Engineer: The target is the 50S ribosomal protein L7ae-like protein from Oscillospiraceae, possibly one domain of it: MCRSMPMYRRKKMSSKLTDCDNLVVGVRQAKRLLSERNVSKAYIAKDADPYITDPIIKKLKKLDIETEMVPSKKELGKMCKIDVDAAIAVIKKN

The starting binder is this nanobody: QVQLQESGGGLVQAGGSLRLSCAASGSTIKDRSVGWYRQAPGKQREFVAISLLSRTDYAGSVKGRFTISRDNAKNTVYLQMNSLEPEDTAVYYCNVWVGLEEYWGQGTQVTVSA

Predicted complex (target, then binder):
């Protein structure tokens, strides 16, 4: 779970590792981690451009990676604690 | 098969409160995207609230008045609606994503009278 709540209620001086430390946002970074076989789970925004997301979804299925849809890029960005929309986010294995 | 059943709608005067429930079967809602949407007559279905991975977000028009929550043990999601206004009148639908598939309930009517 990427939200052990350290970023939203920012744990000020905490150095404790959480699921959010393994969360990586963005199409470029997701493609890189997929090519490295370093993805354990993916989140895809439903309203993202299918030209961008469909090839990634195909690869996720081929690699049998757990994939969950999120209703919108806005909500996925908020889940990832960034101020911008996000089309895709992945969780690293390592 | 995943099924969603909303309940708790009804008629309420402006300023009142209602709590909607959505019971899910056929899949757990734990770690899933669950949400509430609404549709007034003649309008498109619009976003109300979402819960994902311990985070919540709301449409601006309901923020501060509505609260989404869930009880994973009962496989149920809730919408607490306070300070209701006539413009909140709509059919309310719960929604869940399970993997790449989207599921909807049949809806529950909420009517807010002046």
């Amino acid at each position: 779970m990427c939200r052990s709540m350290p970023m939203y209620r920012r744990k000020k001086m905490s150095s404790k590792l959480t699921d959010c430390d393994n969360l990586v946002v963005g199409v470029r970074q997701a493609k890189r981690l997929l090519s490295e076989r370093n993805v354990s789970k993916a989140y895809i925004a439903k309203d993202a451009d299918p030209y961008i997301t469909d090839p990634i979804i195909k690869k996720l299925k081929k690699l049998d990676i757990e994939t969950e849809m999120v209703p919108s890029k806005k909500e996925l960005g908020k889940m990832c604690k960034i101020d911008v929309d996000a089309a895709i986010a992945v969780i690293k294995k390592n | 098969q995943v099924q969603l059943q909303e309940s708790g709608g009804g008629l309420v005067q402006a300023g009142g409160s209602l709590r909607l429930s959505c019971a899910a079967s056929g899949s757990t809602i734990k770690d899933r995207s669950v949400g509430w949407y609404r549709q007034a007559p003649g309008k498109q279905r619009e976003f109300v609230a979402i819960s994902l991975l311990s985070r919540t977000d709301y449409a601006g028009s309901v923020k501060g008045r509505f609260t989404i929550s869930r009880d994973n043990a009962k496989n149920t999601v809730y919408l607490q609606m306070n300070s209701l206004e006539p413009e909140d009148t709509a059919v309310y639908y719960c929604n869940v994503w399970v993997g790449l598939e989207e599921y909807w309930g049949q809806g529950t009517q909420v009517t807010v009278s002046a």

How does it sit?

Analyst: Every structure here is computed rather than measured, and each verdict on binding is a prediction from the modeled interface. Numbering is sequential along each chain.

In CDR3, G99 hydrogen-bonds through its backbone to target E68 and M69, flanked by W97 and L100, which both lie against M69. CDR1's R32 forms a salt bridge with target E68. In CDR2, I50, L52 and L53 cover target Y43, V70, P71, E75 and M79, while D57 pairs with target K78.

Engineer: What does L53I in CDR2 do?

Analyst: It is predicted to diminish binding sharply. Leucine rests against target Y43, whereas the isoleucine variant has no reliable pose. Branching nearer the backbone may fit poorly here. The starting sequence remains the working design.

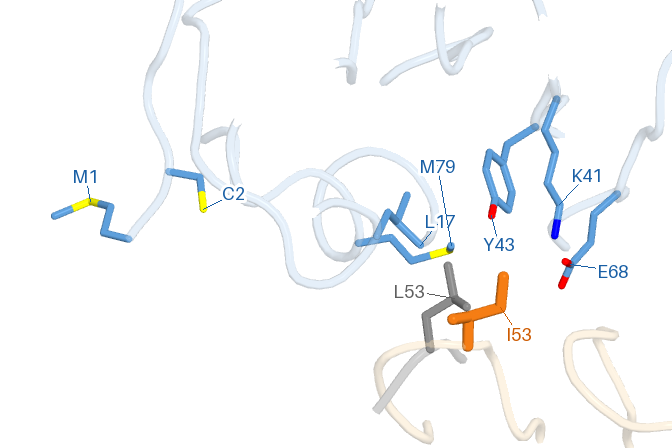
L53I is shown near target Y43 and M79, with the old side chain gray, the new one orange and target residues blue. The close-ups each come from a single predicted structure, whose polar contacts are dashed; the text goes by what most predictions agree on, which may be fewer bonds.

Engineer: And V98I/L100Y in CDR3?

Analyst: This pair is predicted to boost binding greatly and enters the working design. Y100 keeps leucine's contacts with target T67 and M69, reaches I57 and K61, and hydrogen-bonds to T67. Binder R32 also gains packing against target E68, which position 98 only grazes before and after. The larger, hydroxyl-bearing ring is a plausible cause, but neither mutation is tested alone.

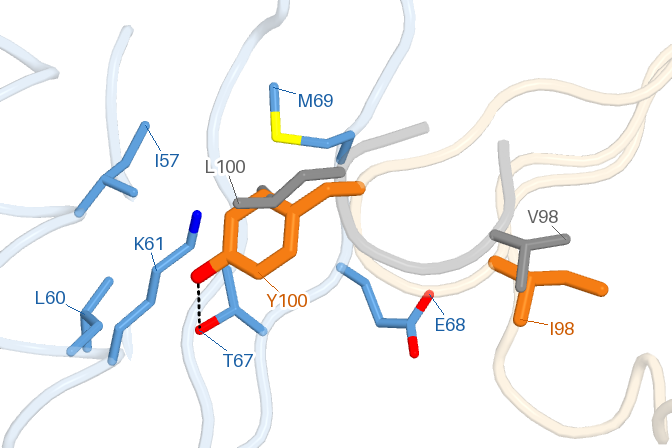
V98I/L100Y appears beside target I57, K61, T67, E68 and M69.

Engineer: What about G99L/Y100H?

Analyst: That step is predicted to diminish binding severely and is dropped. No dependable pose shows what becomes of glycine's backbone bonds or tyrosine's packing, and the two mutations cannot be separated.

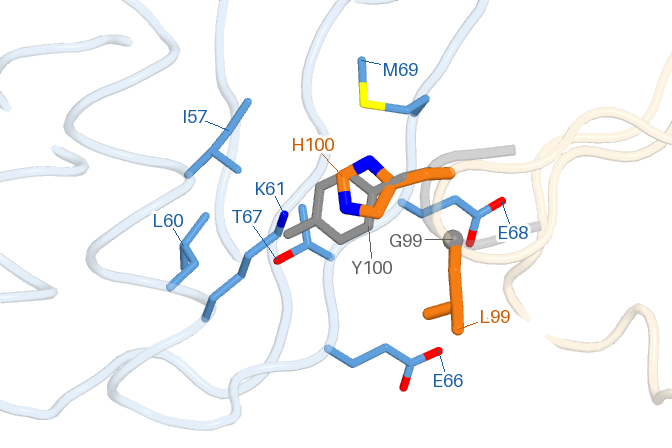
G99L/Y100H is drawn with target I57, K61, T67, E68 and M69.

Engineer: How does I29L/G99K fare?

Analyst: Predicted binding is about the same, so the working design stands. CDR1 position 29 has no lasting target contact either way. K99 retains the bonds to target E68 and M69, which use its backbone and so need not depend on glycine.

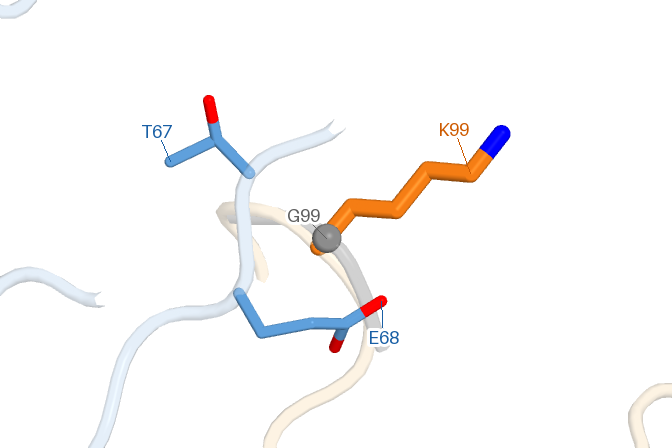
G99K is shown beside target T67 and E68.

Engineer: What happens with D31Y in CDR1?

Analyst: It is predicted to diminish binding and is set aside. Aspartate brushes target K41 and E68, while tyrosine finds no steady partner. Binder L53 gains contact with target M79, but binder R32 loses its packing on target E68, so the cost may be indirect.

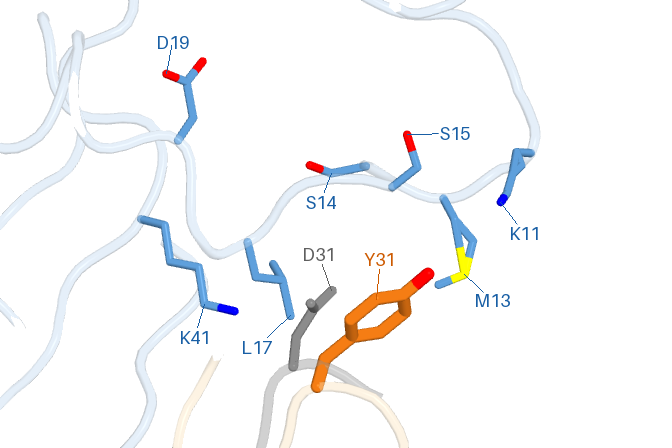
D31Y appears near target M13, L17, D19 and K41.

Engineer: And R55K in CDR2?

Analyst: Binding is predicted to hold level, and arginine stays. Lysine keeps the contact with target M79 but loses both the packing on target K81 and the closeness to its positive charge. Lost packing and relieved repulsion may cancel.

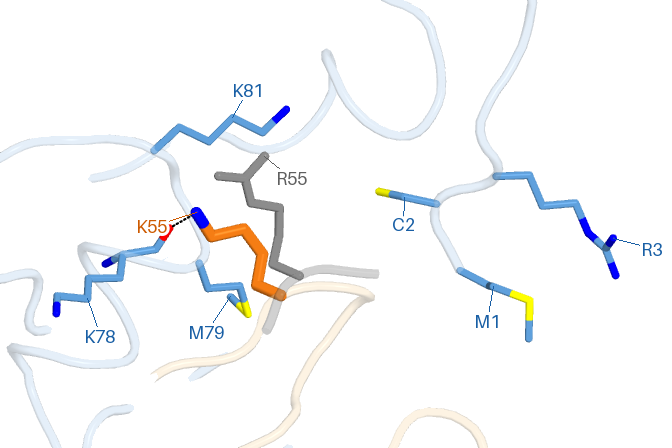
R55K is drawn with target K78, M79 and K81.

Engineer: What comes of G99Y/Y100N?

Analyst: Together they are predicted to diminish binding heavily, and neither is kept. The loop that lay along target T67 to M69 gains bulk at one position and loses a ring at the next, but without a trustworthy pose the cause is unclear.

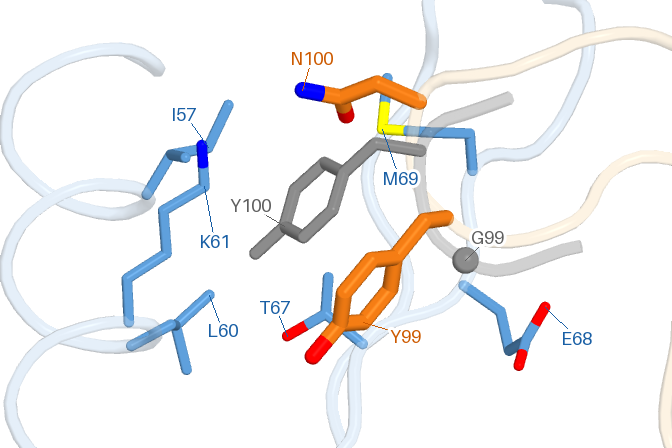
G99Y/Y100N is laid onto the earlier pose beside target I57, T67, E68 and M69.

Engineer: What about Y100M alone?

Analyst: Methionine is predicted to diminish binding, so tyrosine stays. It still touches target I57, T67 and M69, but gives up K61 and the hydrogen bond to T67. Those extra interactions may matter in this pose.

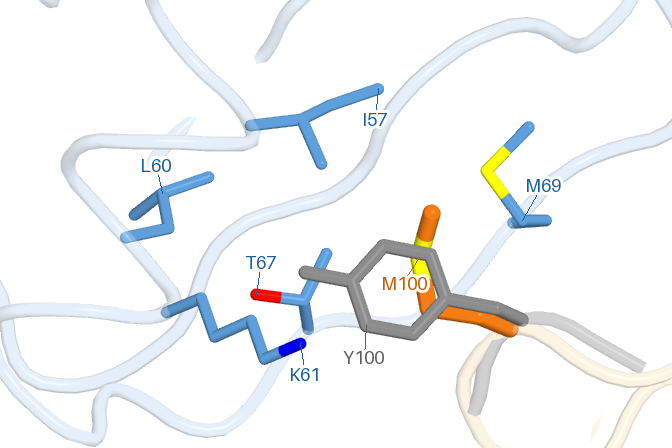
Y100M is shown among target I57, K61, T67 and M69.

Engineer: And G99R alone?

Analyst: This mutation is predicted to diminish binding and is left behind. The backbone bonds to target E68 and M69 persist, as they do with lysine, so the contacts do not explain the decline.

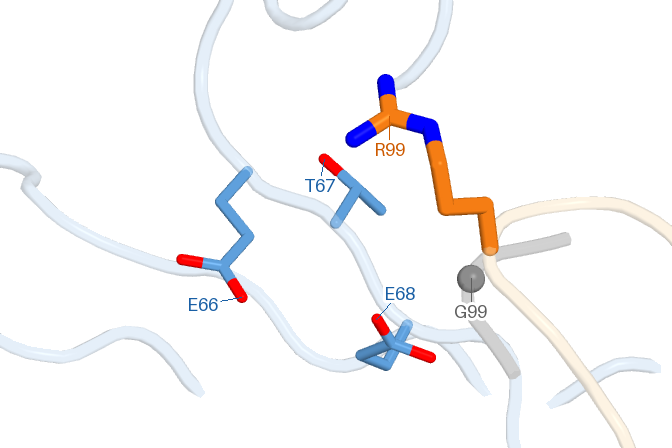
G99R appears beside target E66, T67 and E68.

Engineer: What does V34A in CDR1 do?

Analyst: It is predicted to boost binding and joins the working design. Neither residue steadily touches the target. A smaller side chain might let nearby loops settle differently, though the contacts offer no evidence.

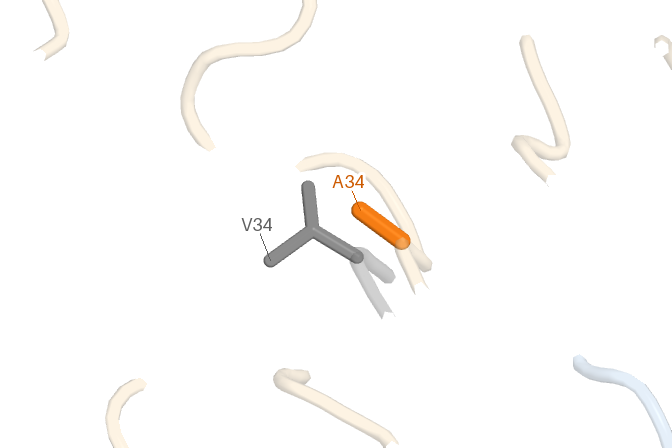
V34A is shown with no target residue close enough to draw.

Engineer: How about S54D in CDR2?

Analyst: The prediction hardly moves, and serine is retained. It only skims target M1, and aspartate makes no stable contact, so little seems to be at stake.

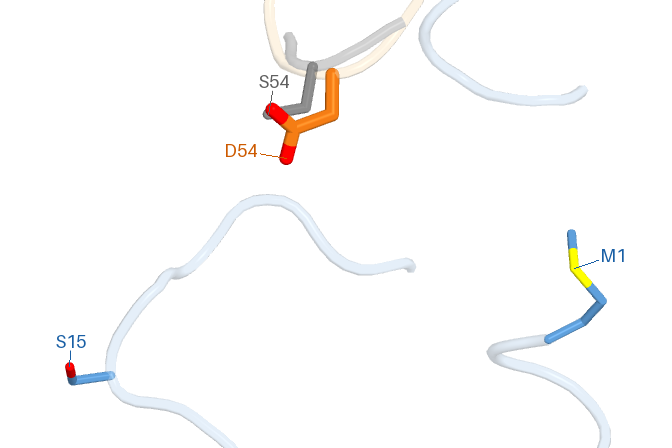
S54D is drawn near target M1 and S15.

Engineer: And S33F in CDR1?

Analyst: Phenylalanine is predicted to boost binding and is carried forward. Serine scarcely reaches target M69 and P71, whereas the ring lies against V70, P71 and E75, probably filling underused space.

The pose also shifts. Binder D31's backbone now hydrogen-bonds to target Y43, and framework Y37 bonds to target E75. Binder I50 trades target P71 for K78, binder L52 leaves target V70, and binder R55 escapes the like charge of target K81. This rearrangement may share the credit.

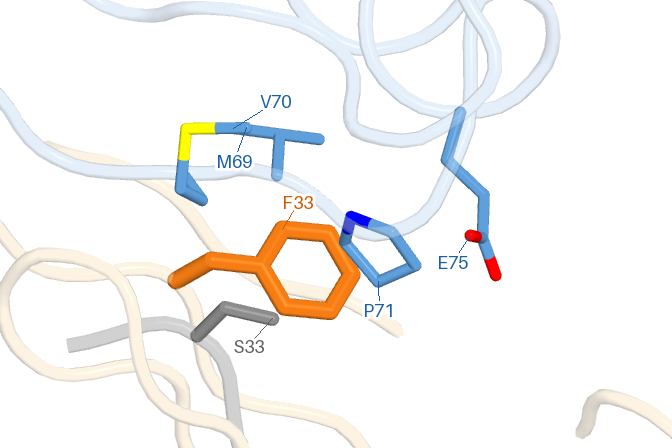
S33F appears with target M69, V70, P71 and E75.

Engineer: What follows from R32I/R55Y?

Analyst: The pair is predicted to diminish binding steeply, so both arginines stay. I32 still touches target E68 but cannot form the salt bridge. Y55 rests on target K78 and M79, lacking the salt bridge to D21, packing on L23 and bond to M79's backbone that arginine now makes. Nearby packing reshuffles, and binder Y37 loses its bond to target E75. Removing two charge pairs is a likely cost, though neither is isolated.

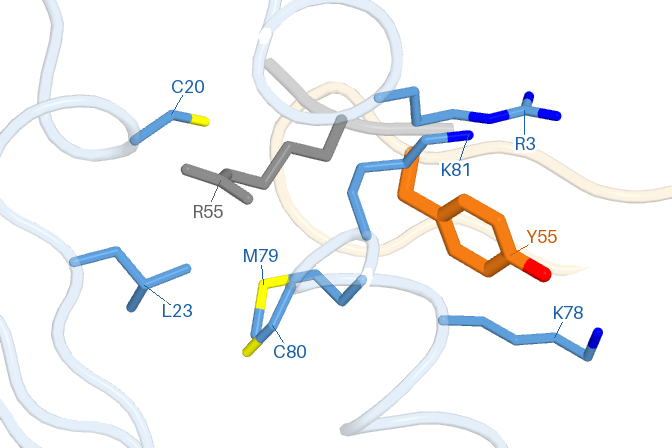
R55Y is shown near target L23, K78, M79 and K81.

Engineer: What about Y100Q?

Analyst: Predicted binding is essentially unchanged, and the working design keeps tyrosine. Glutamine holds only target M69, losing I57, K61 and T67, while binder W97 picks up target V70. Tyrosine already lacks its bond to T67 in this pose, which might explain why replacing it costs less than before. Its broad packing does not appear essential.

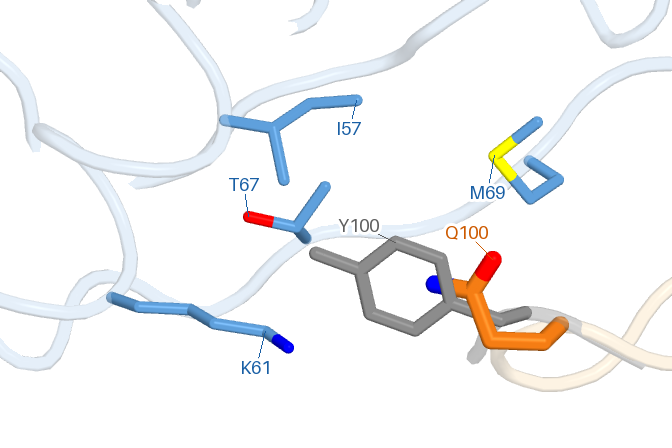
Y100Q is drawn among target I57, K61, T67 and M69.

Engineer: And D31S/S51A, across CDR1 and CDR2?

Analyst: That step is predicted to diminish binding greatly and is discarded. Position 31 loses its backbone bond to target Y43, position 51 loses a faint touch on target M79, and the binder sits differently. The original side chains may support loop shape, but their shares are unknown.

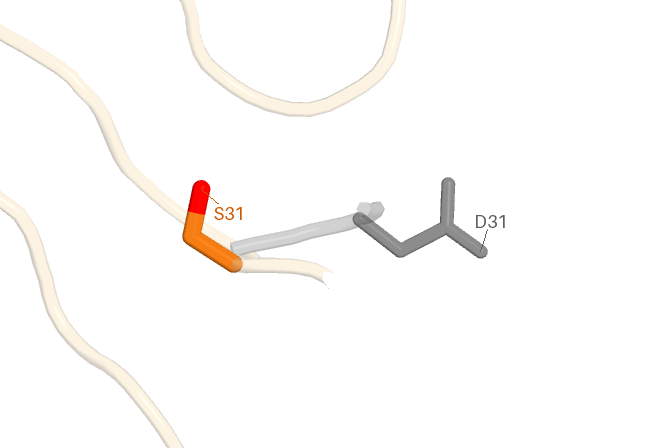
D31S is shown with the old binder laid onto the new pose and no target residue close enough to draw.

Engineer: What does S51P do?

Analyst: Proline is predicted to diminish binding drastically, so serine remains. Serine only grazes target M79, yet the variant has no convincing pose. Proline restricts the backbone and removes its amide hydrogen, which could distort CDR2.

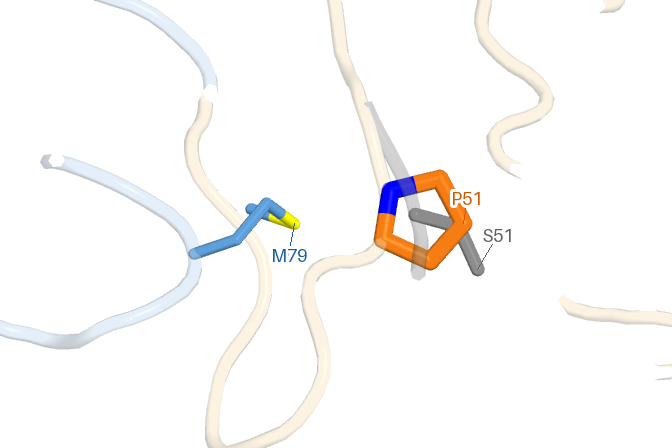
S51P is overlaid on the earlier pose near target M79.

Engineer: How does S54R fare?

Analyst: No real change in binding is predicted, and it is not adopted. Serine now skims target D19 and D21, whereas arginine brushes M1, and binder L53 loses contact with target L23. Tolerance of either charge suggests a peripheral position.

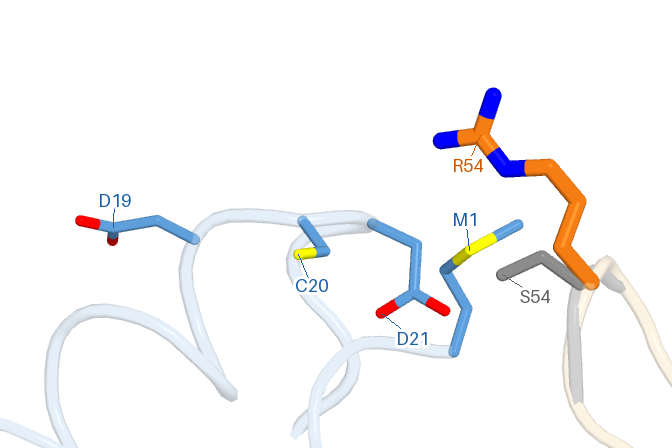
R54, from S54R, appears near target M1, D19 and D21.

Engineer: And L52P/G99F?

Analyst: These mutations are predicted to diminish binding sharply and are dropped. Leucine covers target Y43 and M79, and glycine bonds to target E68 and M69, but the variant cannot be placed reliably. A constrained CDR2, a crowded CDR3 or both could be responsible.

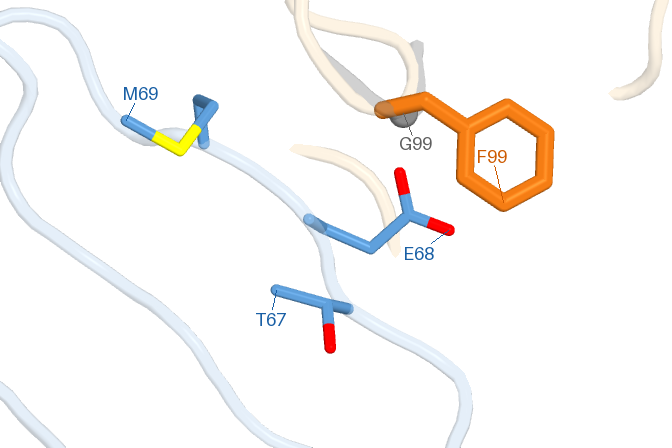
G99F is laid onto the earlier pose beside target T67, E68 and M69.

Engineer: Which design comes out best overall?

Analyst: The one carrying S33F/V34A/V98I/L100Y, which has a confidently modeled interface and is predicted to bind far better than the start: QVQLQESGGGLVQAGGSLRLSCAASGSTIKDRFAGWYRQAPGKQREFVAISLLSRTDYAGSVKGRFTISRDNAKNTVYLQMNSLEPEDTAVYYCNVWIGYEEYWGQGTQVTVSA

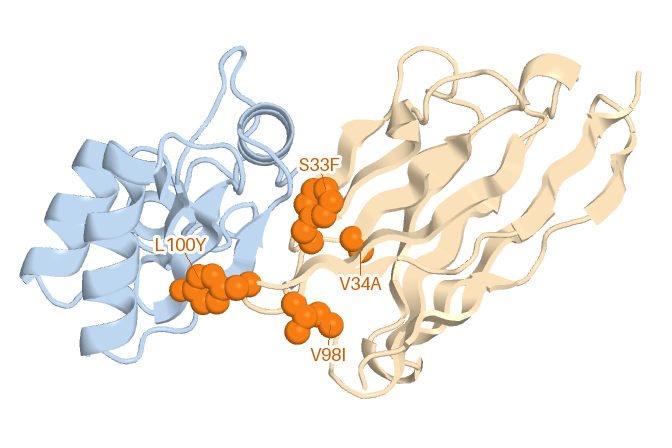
The final complex shows the target in pale blue and the binder in pale orange, with side chains changed from the start as orange spheres.

Engineer: So what does this target want from a binder?

Analyst: The predictions favor hydrophobic cover of two patches. Binder F33 and W97 put rings over the target stretch from M69 to P71, while binder I50, L52 and L53 cover the area around target Y43 and M79. Tyrosine suits binder position 100, although glutamine does about as well in the later pose, and alanine is preferred to valine at 34.

Around that packing, the favored design pairs binder R32, R55 and D57 with target E68, D21 and K78 respectively. It also keeps backbone bonds from binder D31 to target Y43 and from binder G99 to target E68 and M69.

The predictions discourage isoleucine at 53, tyrosine at 31, proline in CDR2, most clearly at 51, and losing both arginines together. Glycine is the safest choice at 99, where only lysine, alongside I29L, is tolerated among the replacements tried.